# Editing a helical minibinder against a DUF4783 protein

The target is a DUF4783 domain-containing protein from a Saprospiraceae bacterium. Its site is made mostly of strands, where aromatic side chains lie among charged ones.

Target sequence: MMSNAFYTLKLTFVSLFLLFVTSSNAQTESGFFNALKNNDASGLQMYLQDQVDLCIIDNQQILLKKVALDKISDFLSTNKITNIEVMHKGASKDKSSQYKVAKITTSNGPFRFFVYSTSQEMGPKSVKEIRIDKF

Starting binder, 64 residues: MFEGYTDEELVEMLERLVDEAIRKNTGVNEVKKILWDAAKEHPDVGDVIFKLYFELIAADEAAQ

Predicted structure:
Amino acid sequence: MMSNAFYTLKLTFVSLFLLFVTSSNAQTESGFFNALKNNDASGLQMYLQDQVDLCIIDNQQILLKKVALDKISDFLSTNKITNIEVMHKGASKDKSSQYKVAKITTSNGPFRFFVYSTSQEMGPKSVKEIRIDKF
Amino acid sequence: MFEGYTDEELVEMLERLVDEAIRKNTGVNEVKKILWDAAKEHPDVGDVIFKLYFELIAADEAAQ
């Protein structure tokens, strides 16, 4: 039978492994997509640059962050997201930009959601272009 | 529009459209739409098509 100290050490390793796995998953999934899948348009604000190139159903505009958020909020108010699946992703060779393409399932059917950021991670004030169209 | 193309032929055509738009510094929004529609009709090459879309955006920004 293992000693109490040895048993305690094994439990500590398992707990640390679980915390590491959880931490890794949180580090690889952006807060941007967490806010989006919760239909939380205001939660996207911290990720947007001061001006954003926004296209929703062929209506492309370069907008101030606040105006872009209002239009995204309007979209989410009528198209409630129930699921998000990232389908494509990539980054520039110099690691200065990245993109993701997701299928978003909504109350009005699926849409294709494109996001481009001028950073390797989707961090604060990094998102420059968002495009949404029917899937 | 893209019927009858192999995936390789489609990708080659789209690469040429992107290269031309970058070289001439014109037609970027038109090529974006072509790429977007191609990815919709040919999802099995979507990774490559959106990589081209991304490269087009990056090159367009560098030309500003």

Binder helix 2 meets target Arg112, Glu129, Arg131 and Asp133, while helix 3 covers target His88, Tyr99, Phe114 and Tyr116. All structures and binding effects here are computed, not measured.

## 1. Ala39→Val

Binder Ala39, in helix 2, only grazes target Arg112. Valine is expected to help, and it enters the running best. It packs against that arginine, so its extra methyl groups probably fill a small gap. Binder Lys40 gains a salt bridge to target Asp133, while binder Trp36 loses its hydrogen bond there.

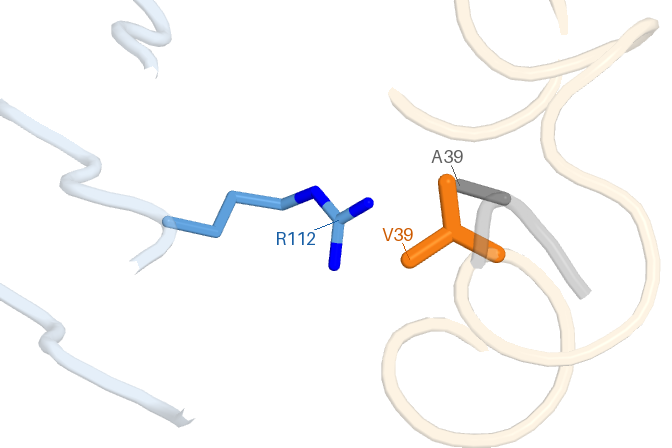
Ala39→Val beside target Arg112, with the old side chain gray, the new one orange and the target blue. Dashes in these pictures mark polar contacts in a single prediction; the text counts only contacts that most of the models share.

## 2. Phe54→Met

In helix 3, binder Phe54 nestles among target Ala91, Ser92, Ser97, Gln98, Tyr99 and Tyr116. The edit is expected to hurt badly. Methionine keeps most of these neighbours but misses Ser97, and binder Val39 leaves target Arg112. A flexible chain may fill this space less well than a flat ring.

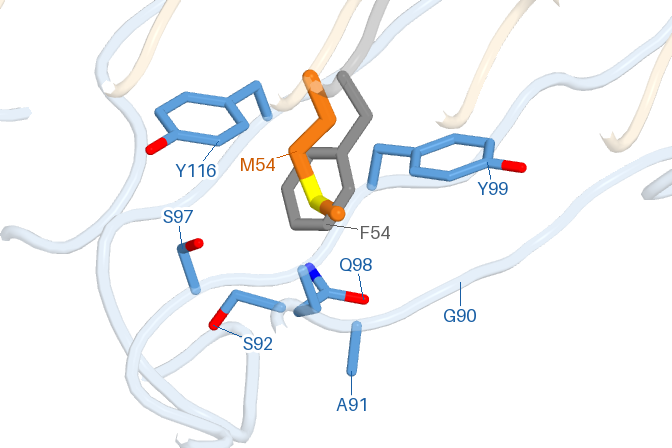
Phe54→Met with target Ser97, Tyr99 and Tyr116.

## 3. Val39→His

Binder Val39 rests against target Arg112. Histidine is expected to hurt greatly, so valine stays. The ring still packs on the arginine and adds a hydrogen bond to it, so the contacts do not explain the drop.

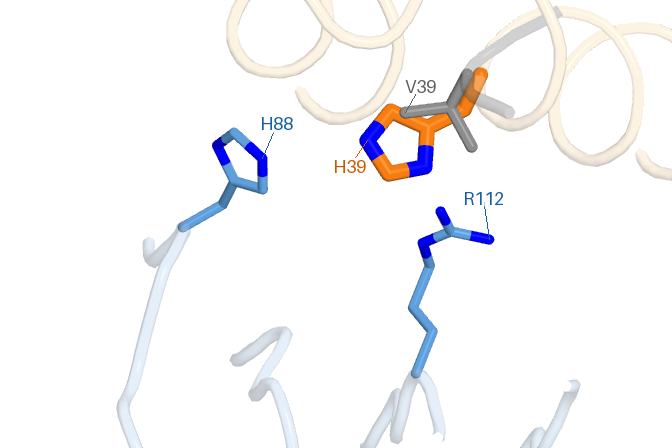
Val39→His with target His88 and Arg112.

## 4. Val39→Glu + Asp47→Gln

Binder Val39 touches target Arg112, and binder Asp47, in helix 3, hydrogen-bonds to target His88. Together the edits are expected to hurt severely. Glutamate forms a salt bridge with the arginine, while glutamine merely leans on the histidine. Binder Asn29 and Lys33 lose their bonds to target Gln60 and Asp58, losses that may outweigh the new charge pair.

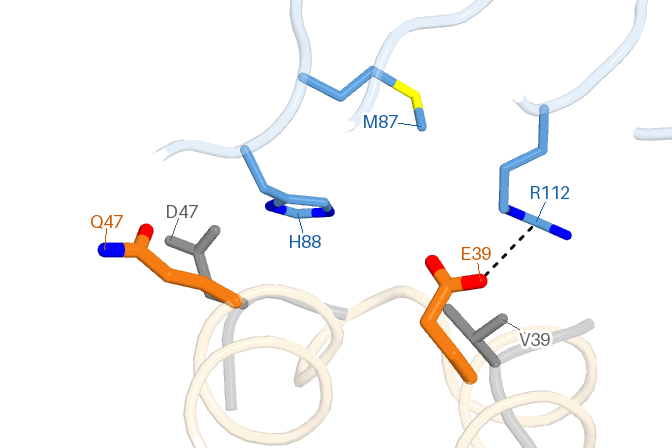
Val39→Glu + Asp47→Gln near target His88 and Arg112.

## 5. Lys33→Tyr + Phe54→Leu

Binder Lys33, in helix 2, pairs with target Asp58, and binder Phe54 lies against target Tyr99 and its neighbours. This combination is expected to hurt considerably. The new tyrosine trades the salt bridge for a hydrogen bond to target Gln60, and leucine misses target Ser97 and Gln98. Either change could be responsible.

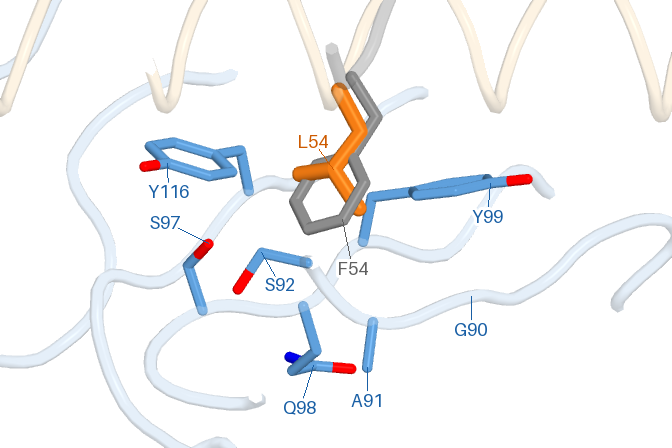
Phe54→Leu with target Ser97, Gln98, Tyr99 and Tyr116.

## 6. Trp36→Arg

From helix 2, binder Trp36 spans target Arg112, Phe114, Arg131 and Asp133. Arginine is expected to hurt sharply. It contacts only target Arg131, bringing like charges together, and binder Lys32 loses its salt bridges. Lost ring packing is the likely cause, perhaps compounded by repulsion.

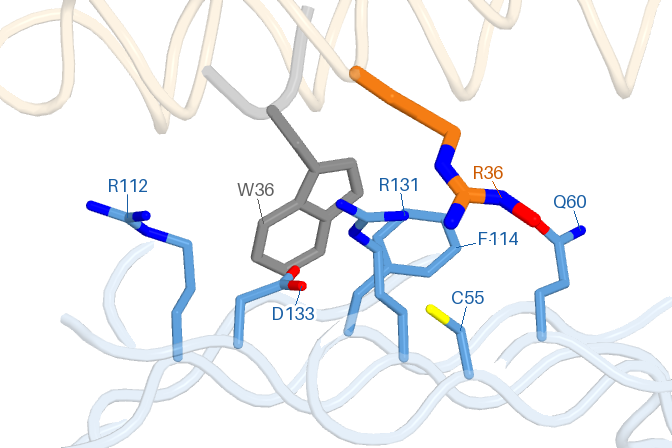
Trp36→Arg with target Arg112, Phe114, Arg131 and Asp133.

## 7. Trp36→Asn + Glu61→Arg

Binder Trp36 covers the patch around target Phe114. Binder Glu61, in helix 3, hydrogen-bonds to target Tyr116 and pairs with target Lys128. Changing both is expected to hurt a great deal. Asparagine offers only a hydrogen bond to target Arg131, and the new arginine rests on target Thr118 instead. Reduced packing and the reversed charge may each contribute.

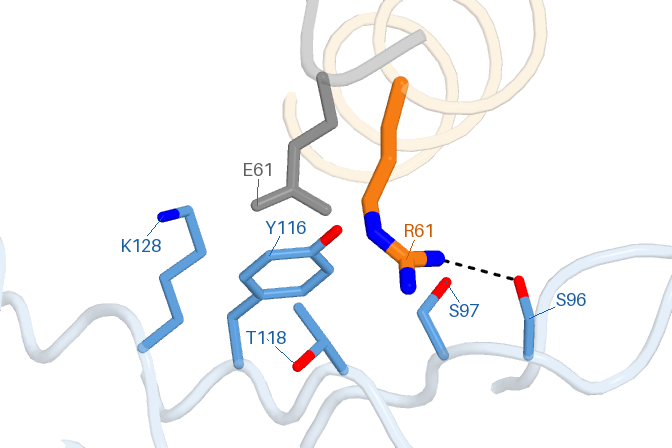
Glu61→Arg with target Tyr116, Thr118 and Lys128.

## 8. Tyr53→Asp + Glu61→Trp

Binder Tyr53, in helix 3, lies on target Phe114 and hydrogen-bonds to target Glu129 and Arg131. Binder Glu61 holds target Tyr116 and Lys128. The pair is expected to hurt heavily. The variant cannot be placed reliably on the target, so its contacts are unknown.

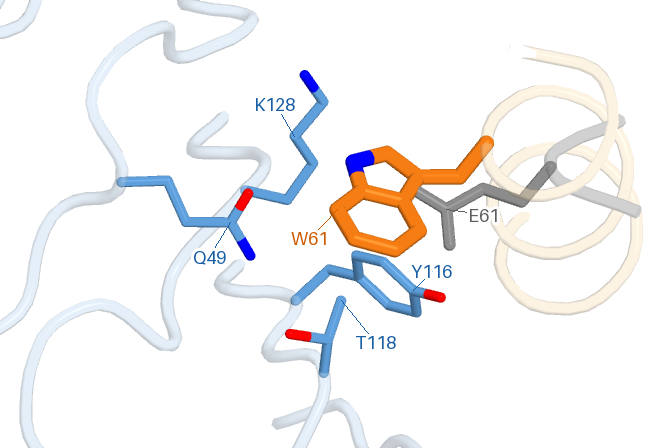
Glu61→Trp with target Tyr116, Thr118 and Lys128.

## 9. Trp36→Glu

Binder Trp36 lays its ring across target Phe114 and the nearby arginines. Glutamate is expected to hurt substantially. It forms a salt bridge with target Arg131, but the binder shifts and its Lys32 loses target Asp53 and Glu129. Since either charge fares poorly here, the broad ring is probably what matters.

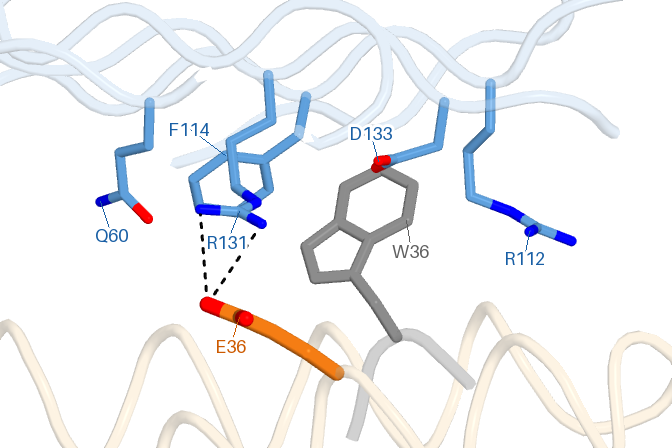
Trp36→Glu with target Arg112, Phe114 and Arg131.

## 10. Lys32→Glu + Glu61→Ala

Binder Lys32, in helix 2, bridges target Asp53 and Glu129 close to target Arg131, while binder Glu61 pairs with target Lys128. These edits are expected to hurt badly. Neither new residue keeps a lasting contact, which suggests that the charge pairs matter without separating their shares.

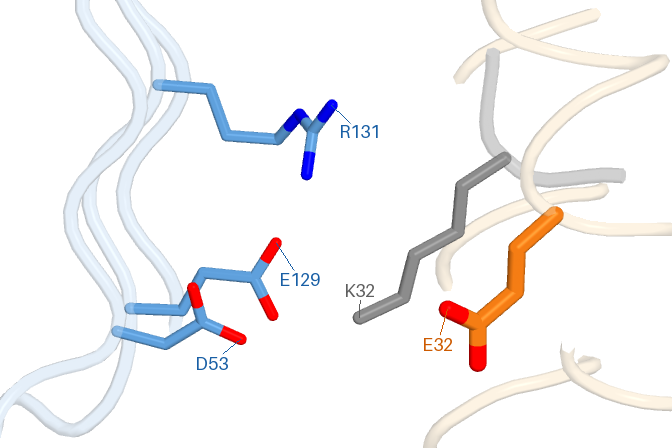
Lys32→Glu with target Asp53, Glu129 and Arg131.

## 11. Asp47→Pro + Phe54→Asn

Binder Asp47 bonds to target His88, and binder Phe54 sits against target Tyr99 and Tyr116. Replacing them is expected to hurt severely. No dependable binding arrangement emerges. Proline may disturb helix 3, and asparagine offers little nonpolar surface, but both reasons are conjecture.

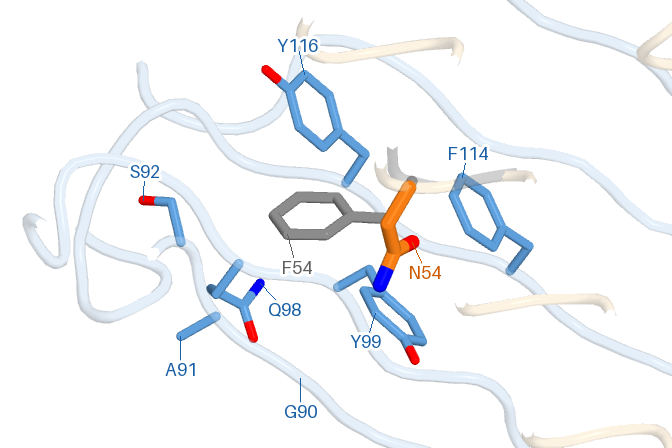
Phe54→Asn, overlaid on the earlier design's pose, with target Tyr99, Phe114 and Tyr116.

## 12. Lys32→Asn + Lys33→Tyr

These adjacent binder lysines pair with target Asp53, Glu129 and Asp58. The double edit is expected to hurt greatly. Neither replacement engages the target steadily, and binder Trp36 slips off target Arg112 and Phe114. The lysines may keep helix 2 seated.

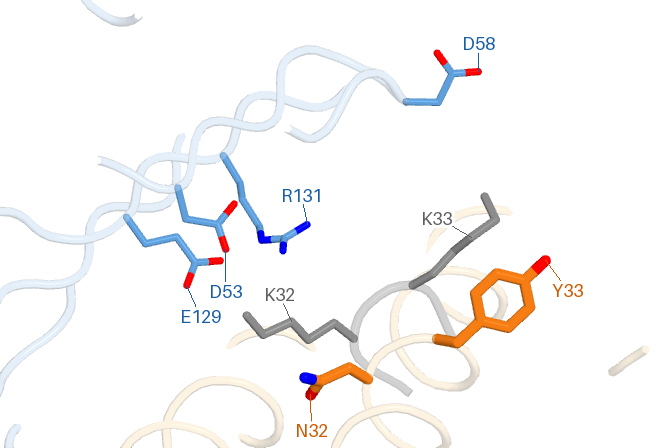
Lys32→Asn + Lys33→Tyr with target Asp53, Asp58 and Glu129.

## 13. Lys32→Ile

Binder Lys32, the partner of target Asp53 and Glu129, now changes alone. Isoleucine is expected to hurt sharply. The binder's placement becomes uncertain, plausibly because a short nonpolar side chain cannot pair with those acids.

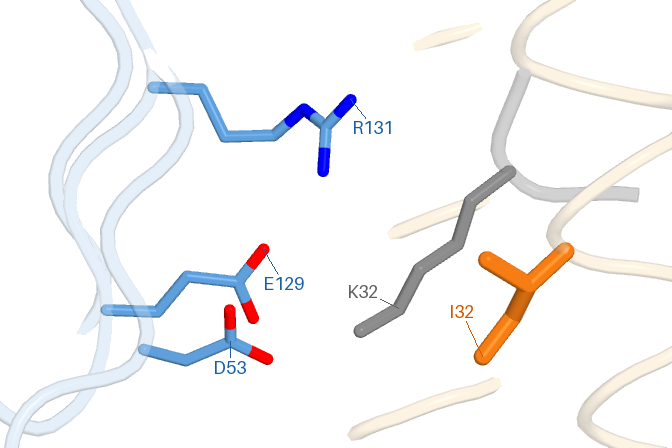
Lys32→Ile with target Asp53, Glu129 and Arg131.

## 14. Asp47→Asn + Glu61→Pro

Binder Asp47 bonds to target His88, and binder Glu61 to target Tyr116 and Lys128. Jointly, the edits are expected to hurt considerably. Asparagine just brushes target His88 and Tyr99, and proline finds no stable partner. Lost polar bonds or a distorted helix end could account for this.

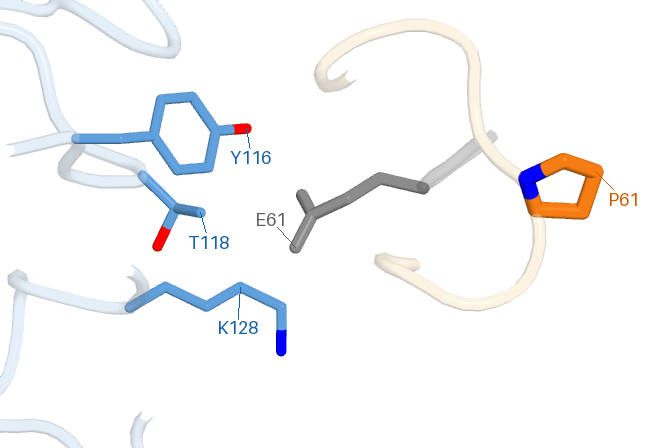
Glu61→Pro with target Tyr116, Thr118 and Lys128.

## 15. Phe54→Thr

Binder Phe54 occupies the patch that includes target Ala91, Tyr99 and Tyr116. Threonine is expected to hurt heavily. It loses target Ala91, Ser97 and Gln98, and binder Glu61 no longer hydrogen-bonds to target Tyr116. It is probably too small to stand in for the ring.

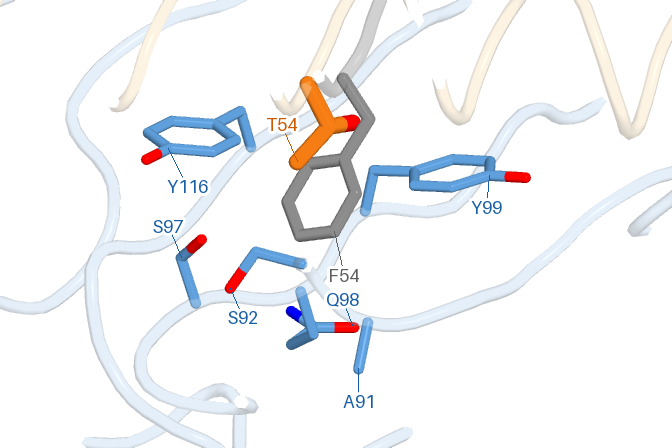
Phe54→Thr with target Ala91, Ser92, Tyr99 and Tyr116.

## 16. Gly46→Tyr + Phe54→Gln

Binder Gly46, in helix 3, scarcely reaches target His88, while binder Phe54 contacts target Ser97, Gln98 and their neighbours. The combination is expected to hurt substantially. Tyrosine packs against His88, and the new glutamine hydrogen-bonds to Ser97 but loses Gln98. The gains may not repay the missing phenyl ring, though the tyrosine's own effect is unknown.

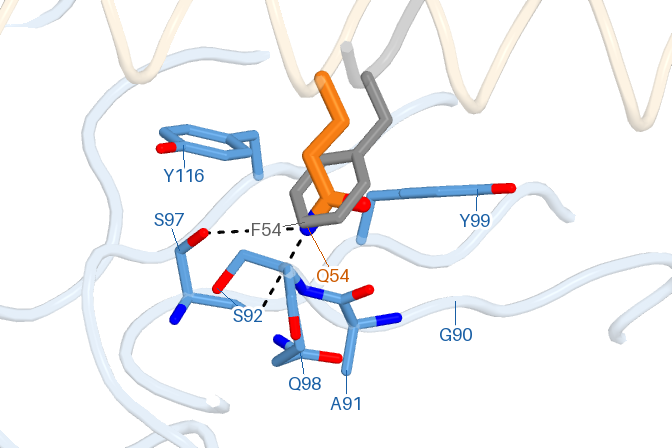
Phe54→Gln with target Ser97, Gln98, Tyr99 and Tyr116.

## 17. Lys32→Gln

Binder Lys32 presents its positive charge to target Asp53 and Glu129. A glutamine there is expected to hurt a great deal. It makes no persistent contact, and binder Asn29 and Lys33 release target Gln60 and Asp58. Polarity without positive charge appears insufficient.

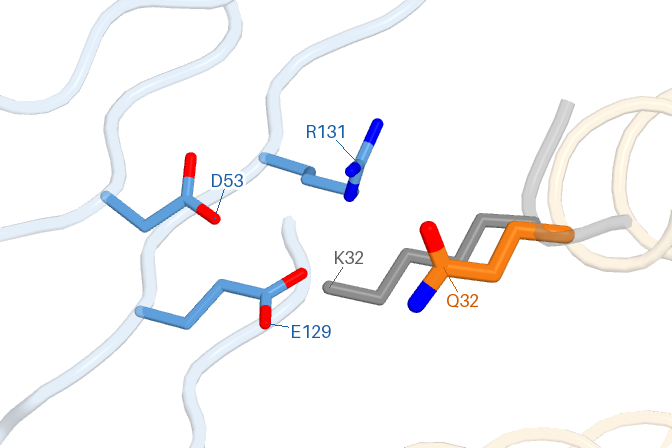
Lys32→Gln with target Asp53, Glu129 and Arg131.

## 18. Tyr53→Met + Glu61→Asp

Binder Tyr53 contacts target Phe114, Glu129 and Arg131, and binder Glu61 engages target Tyr116 and Lys128. This pair is expected to help, and both edits join the running best. Methionine stays on Phe114 without the tyrosine's hydrogen bonds, while aspartate preserves the glutamate's hydrogen bond and salt bridge. Binder Ile57 now also touches target Glu129. Smaller side chains may let helix 3 settle better, but neither edit can be credited alone.

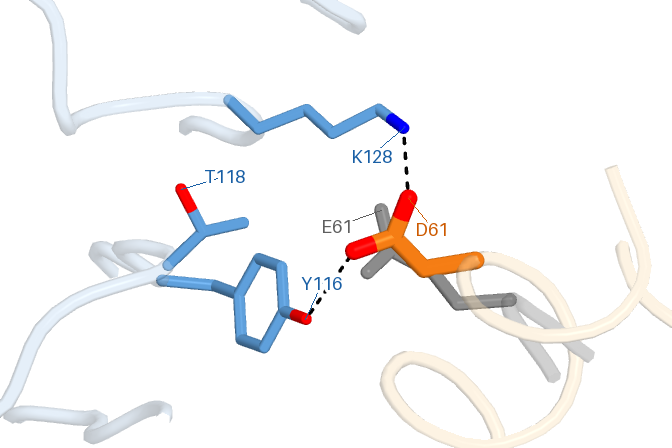
Glu61→Asp with target Tyr116, Thr118 and Lys128.

## What this target wants

The overall best carries Ala39→Val + Tyr53→Met + Glu61→Asp and is predicted to bind far better than the start.

Final binder: MFEGYTDEELVEMLERLVDEAIRKNTGVNEVKKILWDAVKEHPDVGDVIFKLMFELIAADDAAQ

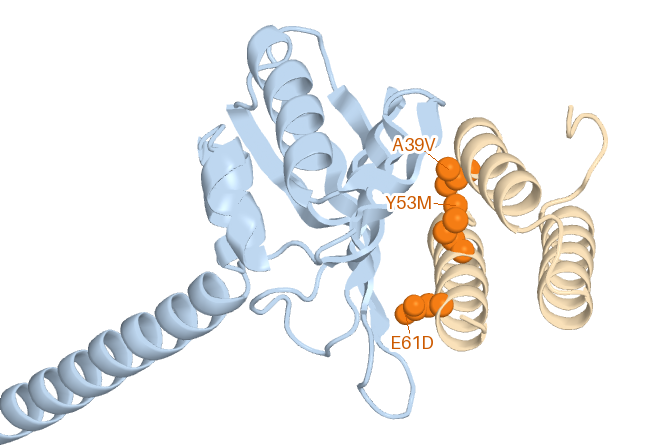
The final complex, with the target pale blue, the binder pale orange and side chains changed from the start as orange spheres.

The predictions favor aromatic anchors on the binder: Trp36 over target Arg112, Phe114 and Arg131, and Phe54 against target Tyr99 and Tyr116. Binder Phe50 and Ile57 extend this packing, though neither is tested. At binder position 39, compact, nonpolar valine does best of the residues tried.

Around this core, they favor complementary charges: binder Lys32 for target Asp53 and Glu129, and probably an acid at binder position 61 for target Lys128, best as aspartate together with binder Met53. Binder Lys33 and Asp47 also look worth keeping, although they change only in combined edits.

The predictions argue against replacing either anchor with a smaller, flexible or charged side chain, and against removing the positive charge at binder position 32. A new hydrogen bond or salt bridge is not enough to signal improvement, especially when it costs packing or existing charge pairs.